# Substitutions in a nanobody designed against a DUF4258 protein

How does a nanobody grip a surface where greasy and charged groups lie side by side? The site on this target, a DUF4258 domain-containing protein from Campylobacterales, combined aromatic and aliphatic side chains on its strands with acidic and basic ones on nearby loops and helices. A binder had to cover the former without leaving the latter short of partners.

Target sequence: MTKSSAKLFQCIKNAVLRGKVVWQKHALQRMIERGISRKEVKKGIMNGKVIENYFDDKPFPSLLVAYLEDLKPLHIVVSYSEEEEKCYVITAYRPGRNHFEDDLCTRRIQ

Starting nanobody: EVQLVESGGGLVQAGDSLRLSCTASGRTFSTLPVAWFRQAPGKEREFVSVIAWRYGYIDYADSVRGRFSISADSAKNTVYLQMNSLKPEDTAVYYCAVSTNFWALFEPREGEYDHWGQGTQVTVSS

In silico complex, binder last:
């Protein structure tokens, strides 16, 4: 399990390094509203950590990545297509304590 | 097997508000794309709104943007559609639908959704 997540995340990071990132229109619109640039998302992917796994997502598996090293914490939902060797940014947002514990990595129980 | 039950429909006057609910059984849909579609008499089902709560993903059809608002309560396994400033053109049967595929978030066509509720009638008189 952990090994599979680490492999998936490495594939995503390789896709970012190769410029194989697909930005969905809705995700870009929400990023603009939230003051999140494409550059910040790429930095967050390359330097963040996986905090949730969505291996059963269709059509491709997805990860929730947290990047908390900057003053503005960042969460990114990113998916990877093995066939295309591309990653897909589904969304990016600033995590809040209404949905996450104070560590901004642990999702609060419903 | 997921089952979906819509509620909250009714007869209202133009300018009124209604809140529709879609409650799922059998699965937690906080991780799945959930959409509202509507079908007026003699017309094809058309997309209204979509949410994927876990992703924080929300979108709307242009005809309802700014008037309708979608939300979720994962504890109740329920998705809501708040419909404000209703117009006679909003008269339709409203359906909630669930997909297992995140492409449904980006291409909101009825063929991308696997499970459907029975529908709830909304009628807006002039």
């Amino acid at each position: 399990m952990t090994k599979s997540s680490a492999k998936l995340f490495q594939c995503i990071k390789n896709a970012v390094l190769r410029g194989k990132v697909v930005w969905q229109k809705h995700a870009l619109q929400r990023m603009i509203e939230r003051g999140i640039s494409r550059k910040e998302v790429k930095k967050g992917i390359m330097n963040g950590k996986v905090i949730e796994n969505y291996f059963d997502d269709k059509p491709f598996p997805s990860l929730l990545v947290a990047y908390l090293e900057d003053l503005k914490p960042l969460h990114i939902v990113v998916s990877y297509s093995e066939e295309e060797e591309k990653c897909y940014v589904i969304t990016a947002y600033r995590p809040g304590r209404n949905h996450f514990e104070d560590d901004l990595c642990t999702r609060r129980i419903q | 097997e997921v089952q979906l039950v819509e509620s909250g429909g009714g007869l209202v006057q133009a300018g009124d508000s209604l809140r529709l609910s879609c409650t799922a059984s059998g699965r937690t849909f906080s991780t799945l794309p959930v959409a509202w579609f509507r079908q007026a008499p003699g017309k094809e089902r058309e997309f209204v709104s979509v949410i994927a709560w876990r992703y924080g993903y929300i979108d709307y059809a242009d005809s309802v943007r700014g008037r309708f608002s979608i939300s979720a309560d994962s504890a109740k396994n329920t998705v809501y559609l708040q419909m404000n400033s209703l117009k006679p053109e909003d008269t339709a049967v409203y359906y909630c639908a669930v997909s297992t595929n995140f492409w449904a978030l980006f291409e909101p066509r009825e063929g991308e959704y696997d499970h459907w509720g029975q529908g709830t009638q909304v009628t807006v008189s002039s």

Both chains are numbered sequentially, so nanobody positions do not follow an antibody numbering scheme. All structures and outcomes here were computed rather than measured, and real binding may differ. Each candidate was built on the template, meaning the best design up to that point, and compared with it.

1. With Tyr55 to Ser and Tyr57 to Trp in CDR2 and Phe106 to Arg in CDR3, predicted binding was reduced. The binder's Tyr55 had lain against target Tyr54, Val77 and Ile90 and hydrogen-bonded to Asp57. Its Phe106 had rested on target Gln24 and Ile90, while its Tyr57 only grazed the surface. The candidate could not be placed reliably. Removing two rings from around target Ile90 was a plausible cause, though no substitution was tested alone.

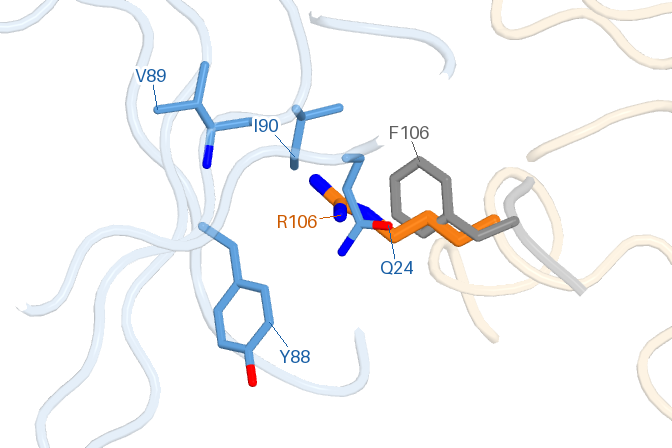
Phe106 to Arg, laid onto the template's pose near target Gln24, Tyr88 and Ile90, with the old side chain gray, the new one orange and target residues blue. Dashes in these pictures mark polar contacts in a single prediction; the description keeps to bonds found in a majority of the models.

2. Gly56 to Ser in CDR2, set against the template, gave far stronger predicted binding. The glycine had only brushed target Arg34, whereas the serine settled against target Tyr93. Nearby, binder Arg54 gained a backbone hydrogen bond to target Tyr54, and binder Tyr55 gained contact with target Asp57. A small side chain in place of flexible glycine may have steadied the whole loop. This candidate became the template.

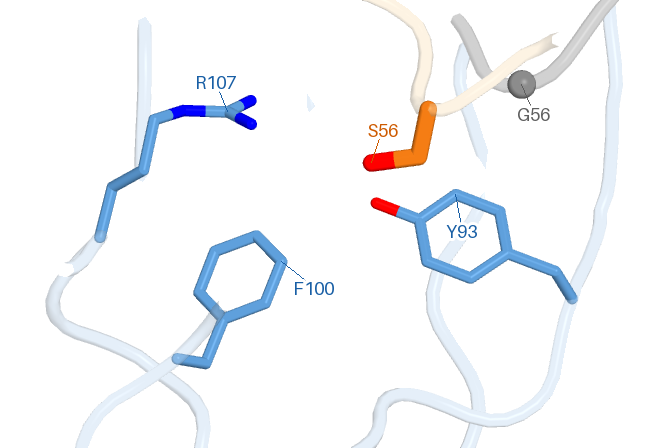
Gly56 to Ser, with target Tyr93, Phe100 and Arg107.

3. For Arg54 to Tyr and Asp59 to Ser in CDR2, plus Phe102 to His in CDR3, the prediction was much weakened binding. In the template, binder Arg54 formed salt bridges with target Asp56 and Asp57, binder Asp59 paired with target Arg30, and binder Phe102 nestled among target Lys58, Pro59, Ser79 and Ile90. No dependable complex emerged. The candidate had given up both charges and a nonpolar ring together, so the cause could not be singled out.

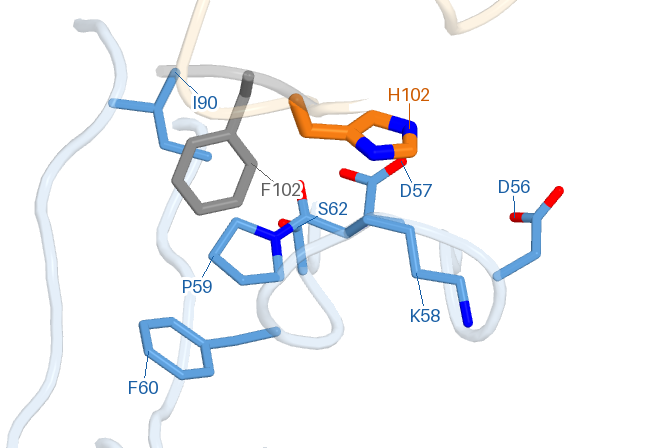
Phe102 to His, laid onto the template's pose among target Lys58, Pro59, Phe60 and Ile90.

4. Carrying Arg54 to Glu alone, the binder was expected to hold the target far more weakly than the template did. Besides its salt bridges, the arginine had lain against target Tyr54 and made backbone hydrogen bonds with that residue and Arg107. The glutamate version found no convincing position, probably because it brought a negative charge toward target Asp56 and Asp57.

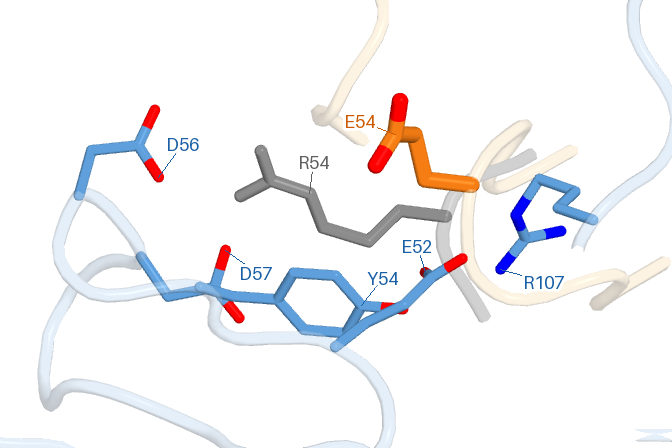
Arg54 to Glu, laid onto the template's pose near target Tyr54, Asp56, Asp57 and Arg107.

5. Modelling Phe102 to Pro suggested much poorer binding. The binder's phenylalanine had combined side-chain packing with a backbone-to-backbone hydrogen bond to target Lys58, and with proline the binding arrangement became uncertain. Proline has no amide hydrogen to donate, restricts the backbone and lacks a projecting aromatic ring, any of which could have mattered.

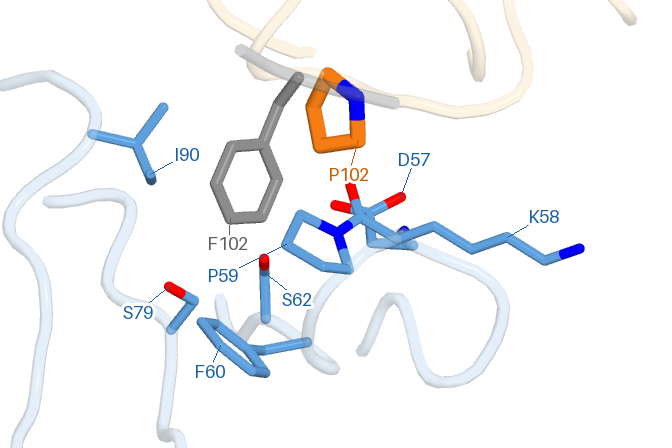
Phe102 to Pro, with target Lys58, Pro59, Ser79 and Ile90.

6. With Phe102 to Leu, computed binding was greatly reduced. Leucine kept the backbone bond to target Lys58 and still touched Ile90, but lost the packing against Lys58, Pro59 and Ser79. Binder Tyr55 also slipped away from target Asp57 and Ile90, and new contacts from binder Asp59 and Trp103 did not compensate. The backbone bond and a greasy side chain were apparently not enough: this spot seemed to need a broad ring.

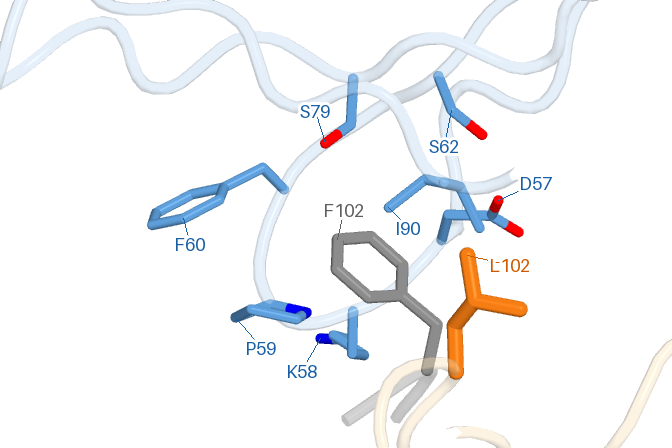
Phe102 to Leu, with target Lys58, Pro59, Ser79 and Ile90.

7. Compared with the template, Tyr57 to Lys was predicted to bind more weakly. The binder's tyrosine had only skimmed target Thr91, and the lysine made no lasting contact. Binder Ser56 gained a hydrogen bond to target Tyr93 and binder Phe102 reached target Asp57, but binder Tyr55 lost its packing against target Tyr54. The ring at binder position 57 may have helped indirectly, by supporting CDR2.

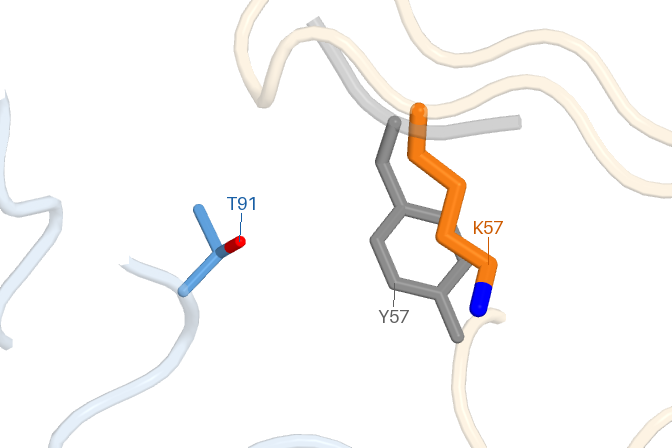
Tyr57 to Lys, with target Thr91.

8. For Tyr57 to Arg, the computed verdict was weakened binding. The arginine made only glancing contact with target His26, and binder Tyr55 again parted from target Tyr54. Two flexible, positive side chains had thus cost the same neighboring contact, which supported an indirect role for the binder's Tyr57.

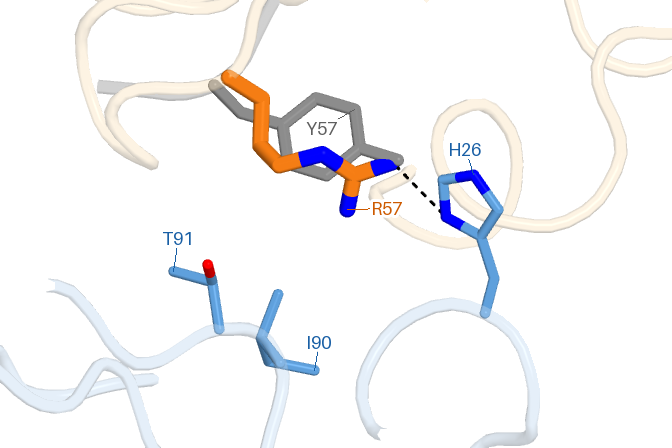
Tyr57 to Arg, with target His26, Ile90 and Thr91.

9. Carrying Arg54 to Tyr, Asp59 to Glu and Phe102 to Trp, the binder formed a stronger predicted interaction than the template. Binder Trp102 kept the phenylalanine's contacts, extended to target Phe60 and Tyr88, and added hydrogen bonds to the backbone of Lys58 and Phe60. Binder Tyr54 gave up the arginine's salt bridges but kept its backbone bonds and lay against target Tyr54 and Arg107. Binder Glu59 preserved the salt bridge to target Arg30 and also leaned against it. Elsewhere, binder Thr31 engaged target Tyr54 and Asp57, while the binder lost Tyr55's packing with target Asp57 and Phe106's backbone bond to target His26. The credit belonged to the set, which became the template, and Arg54 to Tyr was evidently not enough by itself to explain candidate 3.

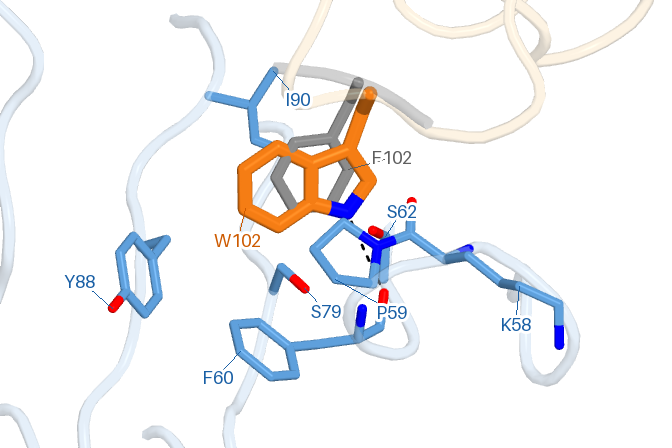
Phe102 to Trp, with target Lys58, Pro59, Phe60, Ser79, Tyr88 and Ile90.

10. Evaluating Leu105 to Phe in CDR3 pointed to much poorer predicted binding. The binder's leucine had made only marginal contact with target Ile90, yet the candidate had no trustworthy placement on the target. That contact did not explain so large an effect, although the bulkier ring might have crowded the loop.

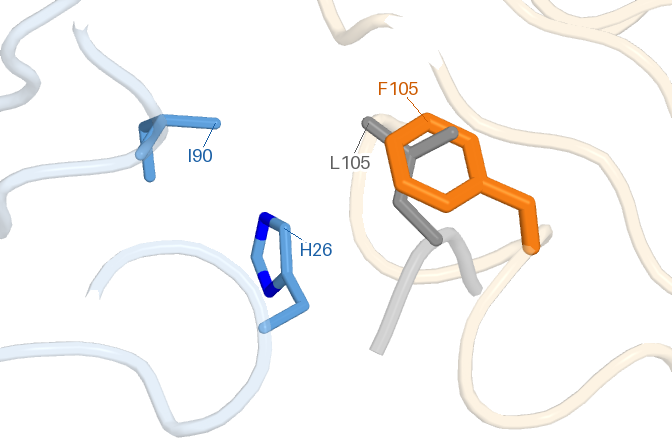
Leu105 to Phe, with target His26 and Ile90.

11. With Trp102 to Arg, expected binding fell sharply. The binder's tryptophan had spanned target Lys58, Pro59 and Phe60 in the loop and Ser79, Tyr88 and Ile90 on the strands. With arginine, no reliable complex formed. A flexible cation was presumably a poor fit for a largely nonpolar spot bordered by a lysine.

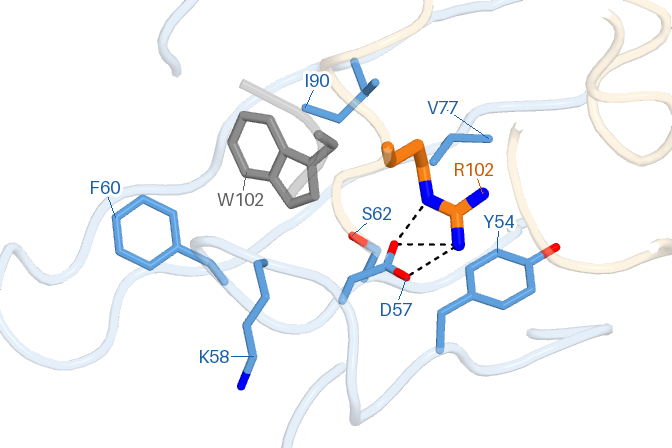
Trp102 to Arg, with target Asp57, Lys58, Phe60 and Ile90.

12. Against the template, Ser56 to Asp came out weaker in predicted binding. The binder's serine by now both touched and hydrogen-bonded to target Tyr93, and aspartate kept only the touch. A neutral hydroxyl, able to donate or accept a hydrogen bond, seemed better suited here than a carboxylate that is costly to strip of water.

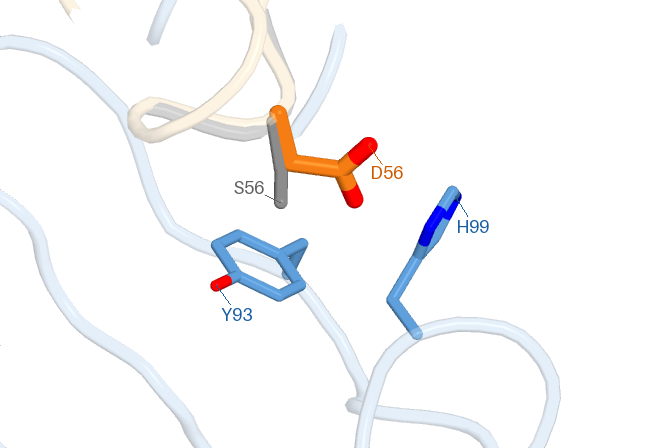
Ser56 to Asp, with target Tyr93 and His99.

13. For Tyr54 to Leu, Trp102 to Phe and Trp103 to His, the prediction was greatly weakened binding. The three substitutions removed the binder's ring against target Tyr54 and Arg107, shrank the one beside target Pro59, and put a smaller, more polar one where Trp103 had met target Tyr88. The candidate's position was left unresolved. Phe102 had served in earlier templates, so the combined loss of aromatic surface was a reasonable but unproven explanation.

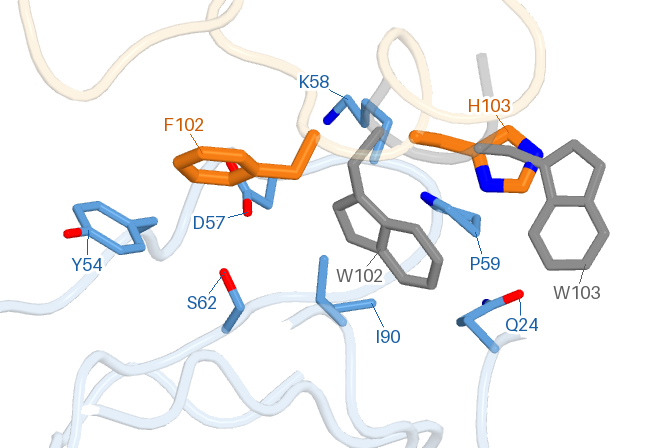
Trp102 to Phe and Trp103 to His, with target Lys58, Pro59 and Ile90.

14. Carrying Tyr54 to Ser, Tyr55 to Trp and Glu59 to Asp, the binder was expected to interact far more weakly than the template. Binder Tyr55 had fitted among target Tyr54, Ser62, Val77 and Ile90, hydrogen-bonding to Asp57 and Ser62. No credible binding arrangement remained. Aspartate at binder position 59 had paired with target Arg30 before, so suspicion fell more on the lost ring at 54 or the larger, hydroxyl-free one at 55.

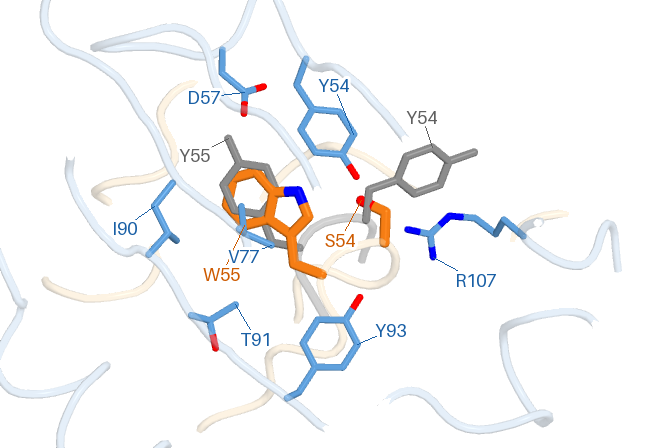
Tyr55 to Trp and Tyr54 to Ser, with target Tyr54, Asp57, Val77, Ile90 and Arg107.

15. Modelling Trp53 to Gln in CDR2, with Asn101 to Met and Phe106 to Leu in CDR3, suggested essentially unchanged binding. Binder Gln53 lost the tryptophan's contact with target His99 and only brushed Arg107. Binder Met101 kept target Lys58 but not Pro59, and binder Leu106 kept target Gln24 but not Ile90. The lost contacts appeared dispensable, at least in this combination, and the template stayed as it was.

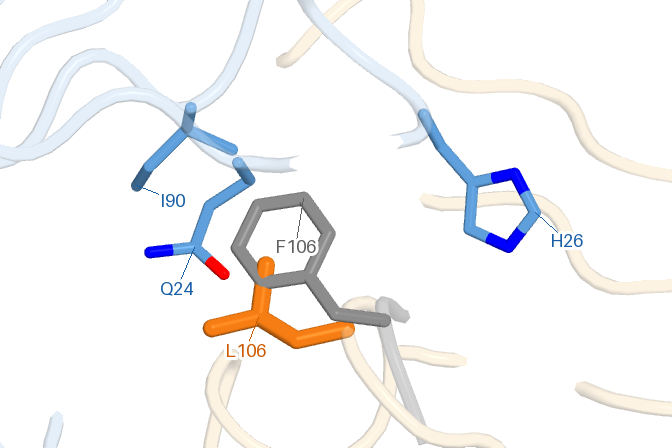
Phe106 to Leu, with target Gln24, His26 and Ile90.

16. With Tyr54 to Asn, predicted binding was much reduced. The binder's asparagine kept its backbone bond and packing with target Arg107 but lost both with target Tyr54. Binder Trp53 left target His99 for Tyr54, Asp57 and Val77, and binder Thr31 lost its hold on target Asp57. Arginine and tyrosine had both reached target Tyr54 from this position, so the short amide probably lacked the surface to hold the loop in place.

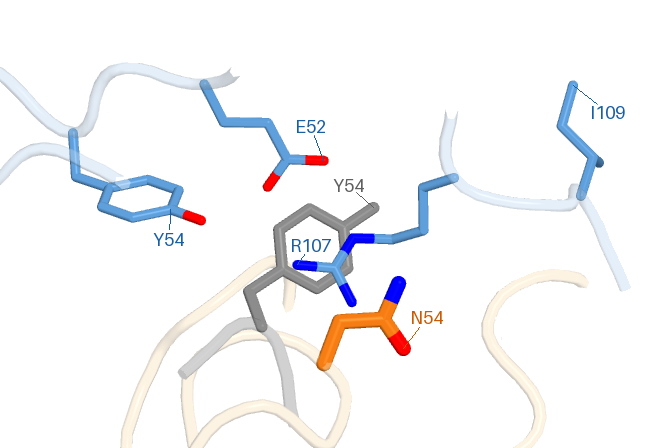
Tyr54 to Asn, with target Glu52, Tyr54 and Arg107.

17. Thr31 to Asp in CDR1, relative to the template, gave weaker computed binding. The binder's threonine had touched target Tyr54 and Asp57 and hydrogen-bonded to the latter. Aspartate replaced these contacts with a negative charge close to target Asp57, a likely source of repulsion. Binder Trp102 gained a hydrogen bond to target Ser62, while binder Tyr55 lost its packing there.

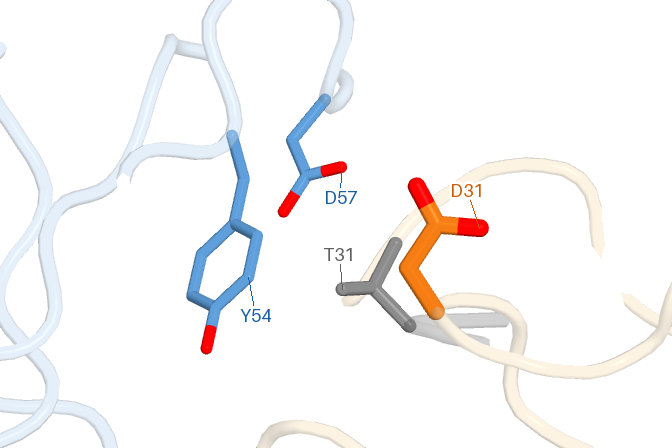
Thr31 to Asp, with target Tyr54 and Asp57.

The best design overall was candidate 9, which carried Gly56 to Ser together with Arg54 to Tyr, Asp59 to Glu and Phe102 to Trp. Its predicted binding was far better than that of the starting nanobody, although its modelled interface was only moderately confident.

Final nanobody: EVQLVESGGGLVQAGDSLRLSCTASGRTFSTLPVAWFRQAPGKEREFVSVIAWYYSYIEYADSVRGRFSISADSAKNTVYLQMNSLKPEDTAVYYCAVSTNWWALFEPREGEYDHWGQGTQVTVSS

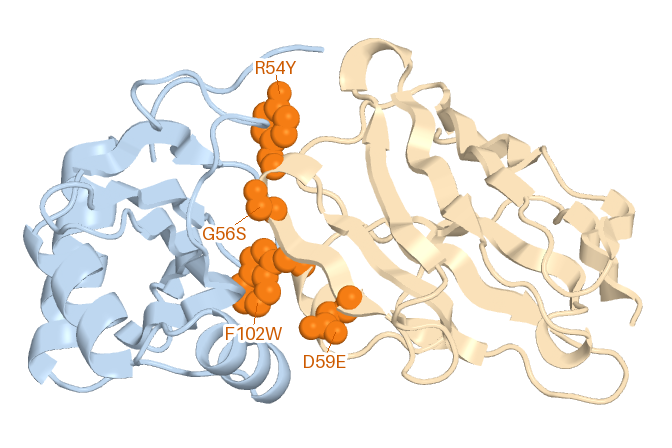
The final complex, with the target pale blue, the binder pale orange and side chains that differ from the start as orange spheres.

The predictions favored an aromatic core with well-matched polar groups around it. At binder position 102, they favored a broad ring, tryptophan in the best design, bridging the target's Lys58 to Phe60 loop and Ile90, with the backbone bonded to Lys58. Binder position 54 needed a side chain that reached target Tyr54, as tyrosine and arginine did. The best design also kept Tyr55 over target Val77 and Ile90 and Trp103 against target Tyr88, though neither was varied alone. Around this core, the favored partners were serine at 56 for target Tyr93, threonine at 31 for target Asp57, and an acid at 59 for target Arg30.

The predictions argued against acids at binder positions 31, 54 and 56, asparagine at 54, and proline, leucine or arginine at 102. Positions 53, 101 and 106 looked more forgiving. Sparse contact was no guarantee of freedom, however: the predictions also favored keeping the binder's Tyr57 over a positive side chain, and its Leu105 over a bulkier ring.